Our target is a bacterial DUF1330 domain-containing protein, possibly just one domain of it, with this sequence: MPKGYIVAMYREVKDPKRLAAYAELAGQAIKEAGAKILVRGGRVKALESAVEERTVILEFPSFDAALEYFEGPSYQKALAALGEGAVVRELRAVEGVD

We start from this minibinder: SEVSAEELEEVLEELEELEEEVEEEEEEEEDEEDYYDAFWILDQLMKVAKKEGKSLKKILKEFKELFSNLPKNNIEISLLIIERFKDFLKELAQ

Predicted starting complex, target first:
Amino acid sequence: MPKGYIVAMYREVKDPKRLAAYAELAGQAIKEAGAKILVRGGRVKALESAVEERTVILEFPSFDAALEYFEGPSYQKALAALGEGAVVRELRAVEGVD
Amino acid sequence: SEVSAEELEEVLEELEELEEEVEEEEEEEEDEEDYYDAFWILDQLMKVAKKEGKSLKKILKEFKELFSNLPKNNIEISLLIIERFKDFLKELAQ
């Protein structure tokens, strides 16, 4: 069964205080989902049209499990704490290969 | 940026009180994974504060709010976070 991934590519942090509140709650949601952290805080090099800011990659047992994490009450509570405008980022779920 | 020696001293005393509160807590859990983001987020707070020219009191208030949202299960890492923030304030006063 193909794995699922959540990929977050940050562009800017405007409100670090709310980011901290989000990060604690999101960390709890990650543990609840049993996600494997593949990338978190490693070096970033902009190769084409990218911004040199933090990338996070989480691995889940399936694409549907990644969506369940995102839509689940624990992660949604983290998003509420983050609020609109605290960060600028691209966030997506993507299915891997078998 | 322009910072009075008296304002810096006052803010540093508040941080030393926070350090004492941290040292009085008893934690035995080891989970450094909970701190993956802490230094990154602290660095973002310092970056925004410098870019926007915030006052020391505003920066301290925002740091305390950030710090209250960090895990409390590793006293040594908590103290390192405070120490990095104190160094930043001293650099601003230069």

No experiment stands behind what follows; the structures and the binding outcomes are all predictions.

For the first variant, D37E with Q44F, we'd expect binding to be much weaker than that of the parent, our starting design. Both positions lie in the binder's second helix. D37 touches the target's A23 and forms salt bridges with its R40 and R54, while Q44 rests against the target's V13 and P16. The variant has no reliable placement on the target, so we can't tell whether the longer acid or the bulky ring is responsible.

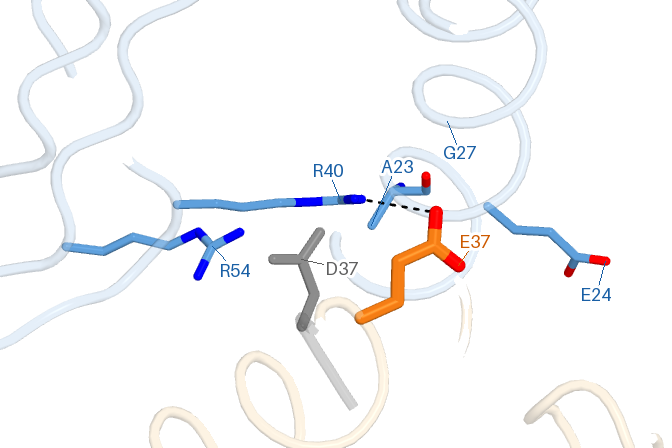
D37E near the target's A23, R40 and R54, with the old side chain gray, the new one orange and target residues blue. Only one of the repeated predictions is pictured each time, with dashes for its possible hydrogen bonds; the text goes by what most predictions agree on, which may be fewer bonds.

If the binder undergoes D37K and L70Q, its complex is predicted to form far less readily. Again the model can't settle on a bound arrangement. L70, in a binder loop, has no consistent contact to lose, so my suspicion falls on the lysine, which puts a positive charge where an acid paired with the target's arginines.

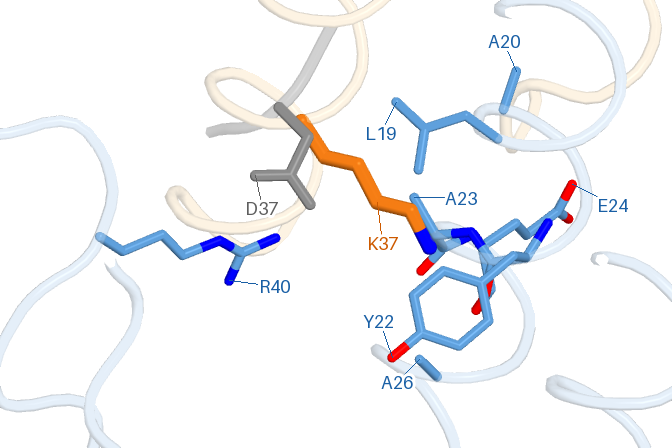
D37K, with the variant laid onto the parent's pose, near the target's L19, A23 and R40.

With W40F in place, predicted binding falls. The tryptophan, in the second helix, lies against the target's Y10, V13, L19 and R54. Phenylalanine keeps the others but loses Y10, suggesting that a single ring is too small to cover this patch. The binder's D31 also loses its salt bridge to the target's K31.

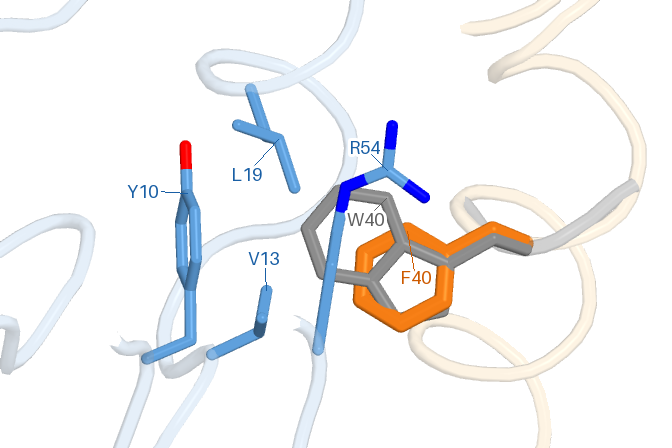
W40F among the target's Y10, V13, L19 and R54.

Applied together, E33Q and D37E are predicted to be neutral for binding. Binder loop position 33 only grazes the target's R40 either way. E37 gives up the target's A23 but keeps the salt bridges to R40 and R54, and the binder's D34 picks one up with R40. So a longer acid can serve here, which points to Q44F as the likelier trouble in our first variant. We keep the parent.

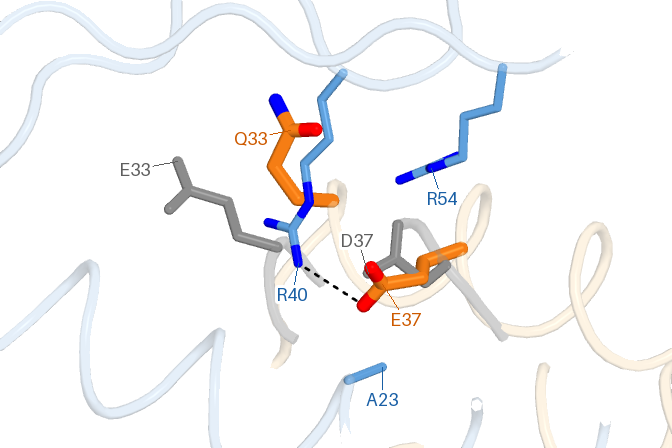
D37E and E33Q beside the target's A23, R40 and R54.

The computed outcome of I41A with L45F is a loss of binding. In the second helix, I41 spans the target's P16, L19 and A20, whereas alanine reaches only A20. Phenylalanine at 45 meets the target's P16, as leucine does. The binder gains a hydrogen bond from Q44 to the target's E53 and a salt bridge from E65 to its K17, but these apparently can't make up for the thinner hydrophobic contact.

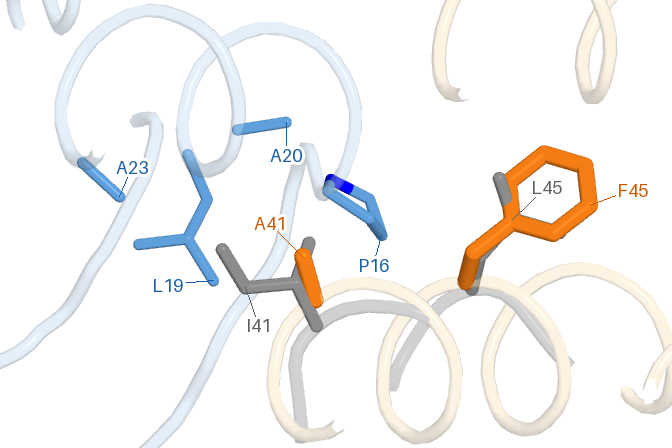
I41A and L45F facing the target's P16, L19, A20 and A23.

For the E65W and L70M variant, we'd expect binding on par with the parent's. Position 65, in the binder's third helix, leans on the target's K17 as either glutamate or tryptophan, and position 70 still has no lasting contact. Elsewhere, the binder's I41 slips off the target's P16, and its N69 off A20. The large ring seems to buy nothing, and the parent stays.

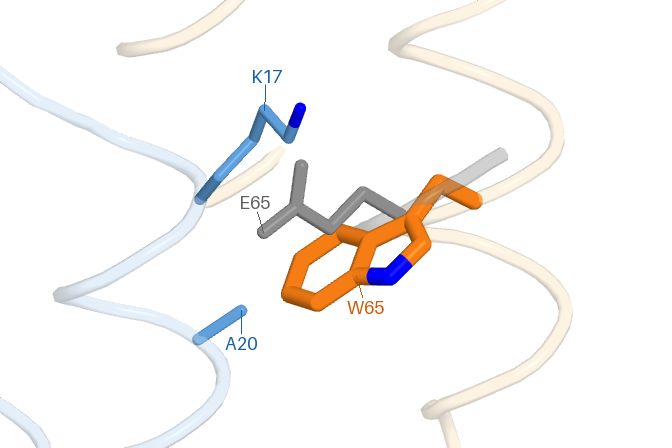
E65W beside the target's K17 and A20.

If we make E62F, the modelled complex forms less readily. E62, also in the third helix, lies along the target's K17, which phenylalanine hardly reaches. An acid presumably suits that lysine better. The binder's E65 does gain a salt bridge to K17, but its D31, Q44 and N69 lose their contacts with the target's K31, P16 and A20, respectively.

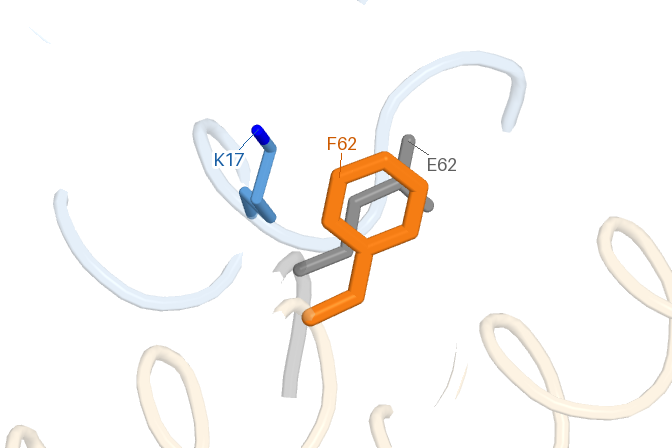
E62F next to the target's K17.

With W40Y and L45V in place, computed binding falls. Tyrosine, like phenylalanine, retains the target's V13, L19 and R54 and misses Y10. Valine at 45 still touches the target's P16, though the binder's I41 no longer does, and N69 lets go of the target's A20. We can't separate the substitutions, but the repeated loss of Y10 argues for tryptophan's larger ring.

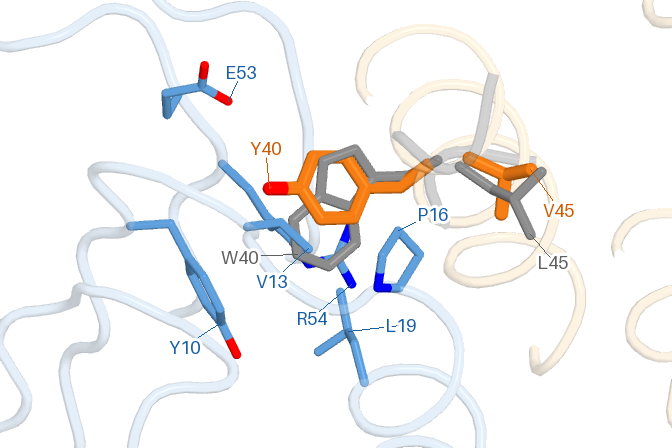
W40Y and L45V among the target's Y10, V13, P16, L19 and R54.

The pair E62D and L66M is predicted to be beneficial for binding. Both sit in the third helix. The shorter aspartate stays against the target's K17 and now forms a salt bridge with it. Methionine settles onto the target's A20, where leucine only brushed P16 and A20. Either the charge pairing or the closer packing could explain the gain, and this variant becomes the parent.

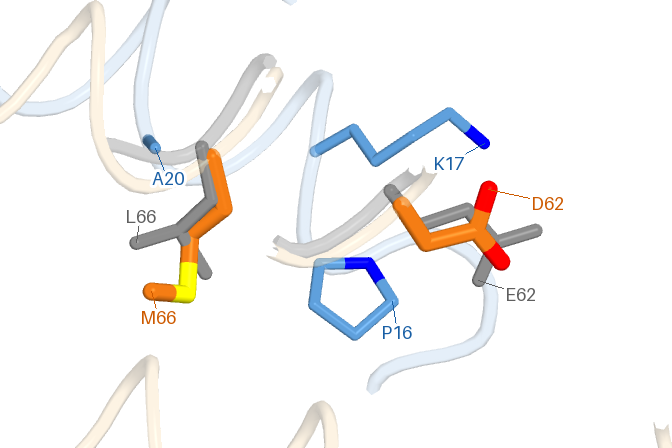
L66M and E62D facing the target's P16, K17 and A20.

The predicted outcome of N69H is a gain in binding. Asparagine, further along the third helix, touches the target's A20 and A21. Histidine keeps those and extends to the target's E24, making a hydrogen bond with it. A ring that can both cover small alanines and donate to a carboxylate seems well suited to this stretch of target helix. We carry H69 forward.

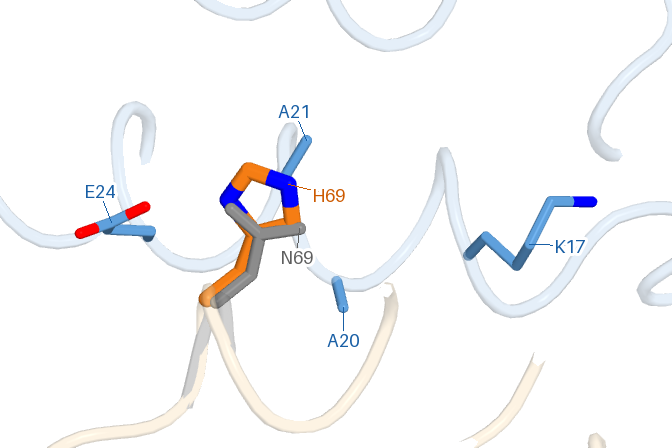
N69H against the target's K17, A20, A21 and E24.

For the I41V and M66V variant, we'd expect stronger binding than the parent's. V41 gives up the target's P16 but, unlike alanine, holds on to L19 as well as A20. V66 touches the target's K17 and A20, as methionine does in the parent. Nearby, the binder's Q44 shifts from the target's P16 to L19, and W40 loses the target's V13. These contacts don't really explain the gain; perhaps compact side chains let the helices seat better. Both valines join the parent.

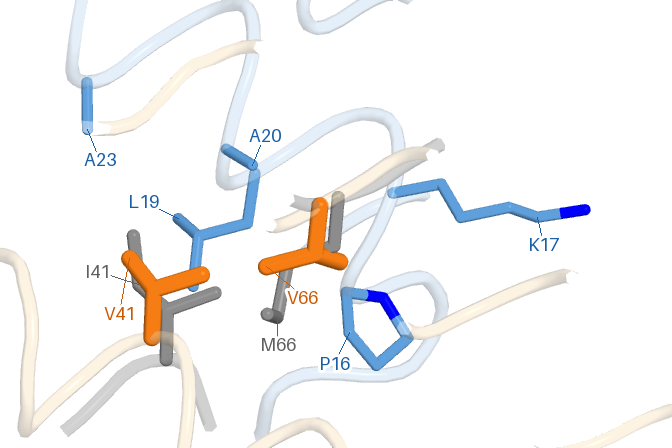
I41V and M66V facing the target's P16, K17, L19, A20 and A23.

If the binder takes on W40I and Q44L, we expect its complex to form far less readily. Isoleucine abandons the target's Y10, L19 and R54 and touches only its G41. Leucine keeps the target's V13 but loses L19 and glutamine's hydrogen bond to E53. The binder's V41 comes away from L19 too. Both new residues are hydrophobic, yet they seem to lack the shape and polar chemistry this surface needs.

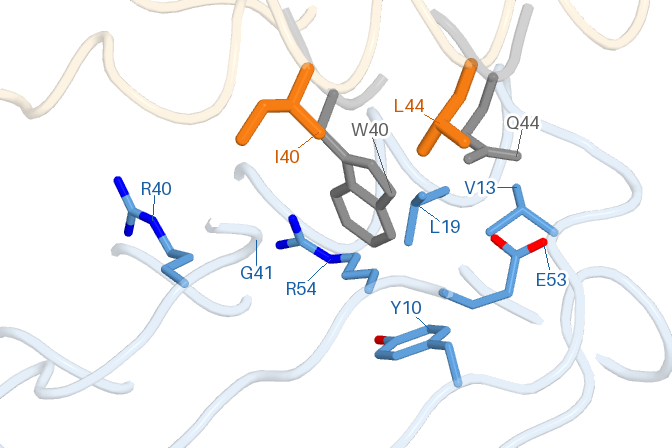
W40I and Q44L near the target's Y10, V13, L19, G41, E53 and R54.

With D34Y and V41P in place, modelled binding falls. D34, in the loop before the second helix, has a salt bridge to the target's R40, and tyrosine finds no stable contact to replace it. Proline keeps the target's A20 but loses L19, and may also strain the binder's helix. The binder's Q44 regains the target's P16, which evidently isn't enough.

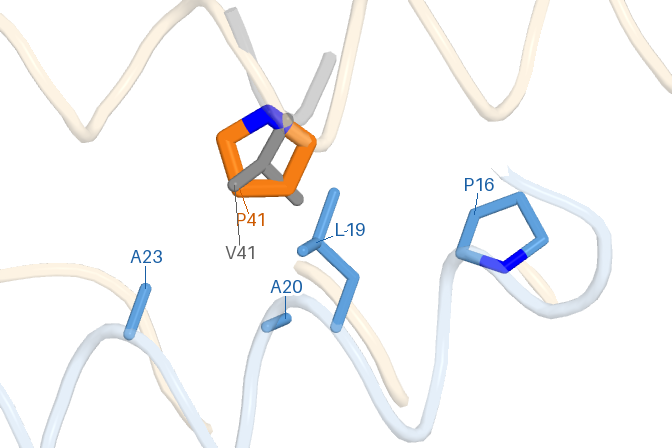
V41P facing the target's P16, L19, A20 and A23.

Applied to this binder, V41D with L45M is predicted to be severely detrimental. Aspartate only skims the target's L19, A20 and A23, where valine sat against L19 and A20. Methionine preserves the contact with the target's P16, and the binder's W40 recovers V13. The likelier culprit is the charge at 41, facing a nonpolar patch with nothing to pair with.

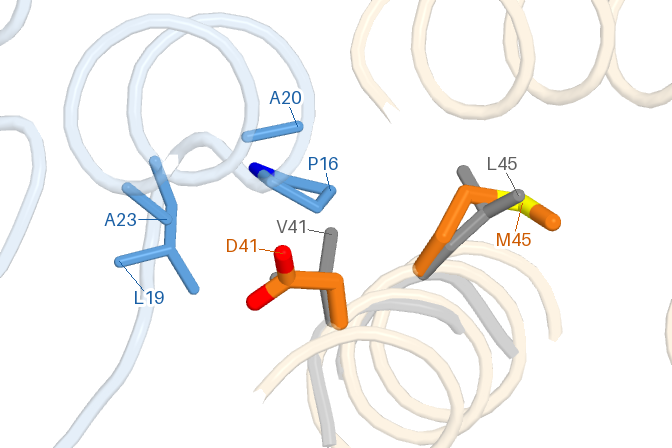
V41D and L45M facing the target's P16, L19, A20 and A23.

The computed outcome of E65Q is no real change in binding. Glutamine rests on the target's K17 just as glutamate does. Taken with the tryptophan variant, this suggests that position 65 needs no charge. The parent keeps E65.

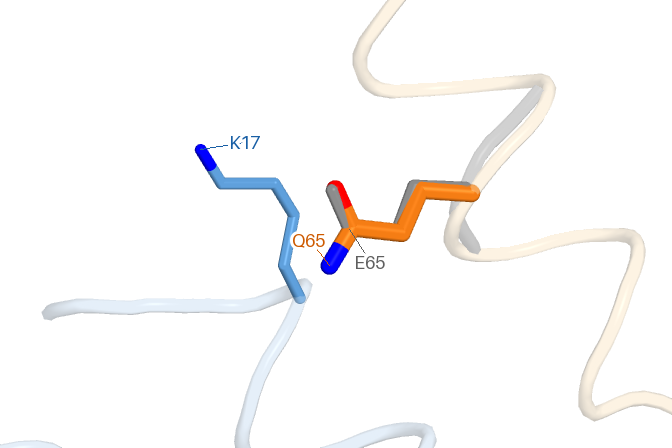
E65Q next to the target's K17.

For the E33I and Y36H variant, we'd expect weaker binding than the parent's. E33 by now has a salt bridge to the target's K31, which isoleucine trades for a touch on the target's I37. Y36, in the second helix, lies against the target's I37 and R40 and hydrogen-bonds to the backbone of its R54. Histidine keeps only R40, probably because it lacks the reach of tyrosine's hydroxyl. Either loss could contribute.

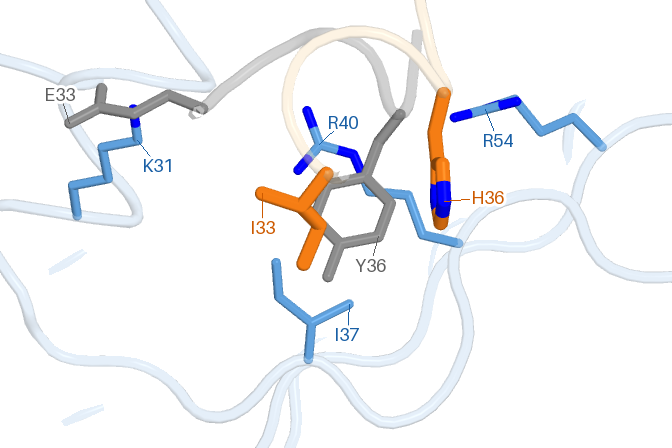
Y36H and E33I near the target's K31, I37, R40 and R54.

If we introduce Q44I and D62E, the predicted complex forms less readily. Isoleucine touches the target's V13 and P16, but loses L19 and can't hydrogen-bond to E53. Glutamate at 62 stays against the target's K17 without the salt bridge. Each substitution removes a polar interaction, so we can't assign the loss to just one.

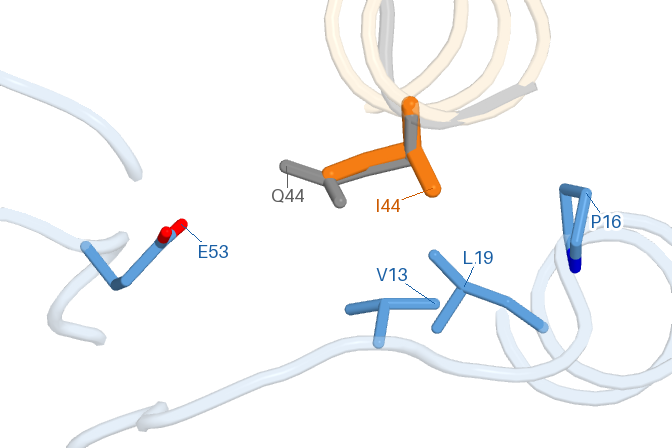
Q44I among the target's V13, P16, L19 and E53.

With E33N in place, predicted binding stays level. Asparagine drops the salt bridge to the target's K31 and makes only glancing contact with its R40. That bridge looks dispensable, which makes Y36H the stronger suspect in the E33I and Y36H variant. We leave the parent unchanged.

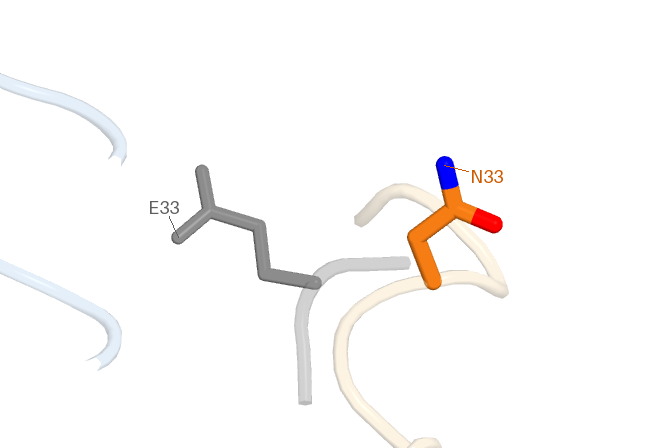
E33N, with the old binder laid onto the new pose and no target residue close enough to be drawn.

Our best design, then, carries I41V, E62D, L66V and N69H. It has a confidently modelled interface and is predicted to bind far better than the starting design.

Here is its sequence: SEVSAEELEEVLEELEELEEEVEEEEEEEEDEEDYYDAFWVLDQLMKVAKKEGKSLKKILKDFKEVFSHLPKNNIEISLLIIERFKDFLKELAQ

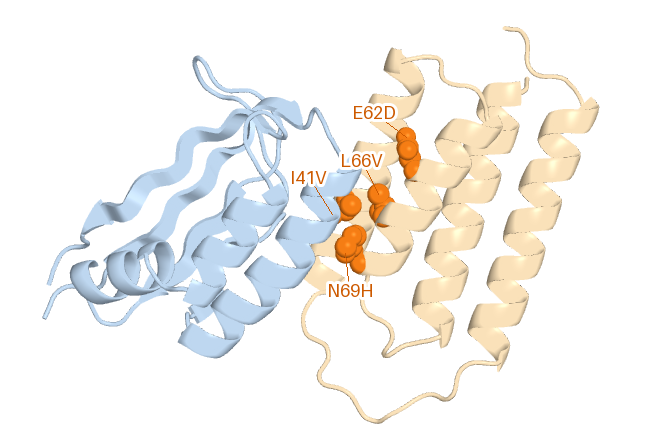
The final complex, with the target pale blue, the binder pale orange and the side chains that differ from the start as orange spheres.

So what does this target want? In the binder's second helix, the predictions favor tryptophan at 40, broad enough to join the target's Y10, L19 and R54, and an acid at 37 for its R40 and R54. They favor a compact, branched hydrophobe at 41 over the target's L19 and A20. Tyrosine at 36 and glutamine at 44 combine packing with hydrogen bonds, to the target's R54 backbone and E53 respectively. Around this core, the binder's L45 and V48 cover the target's P16, while K47 and K51 pair with the target's E53 and E12.

In the third helix, the predictions favor aspartate at 62 for the target's K17, valine at 66 over its A20, and histidine at 69 reaching its E24. Positions 33 and 65 appear more forgiving.

They disfavor smaller side chains at 40 and a ring at 62. From paired substitutions, so with less certainty, they also warn against a positive charge at 37, alanine, proline or an acid at 41, a purely hydrophobic residue at 44, and giving up the acid at 34 or the tyrosine at 36.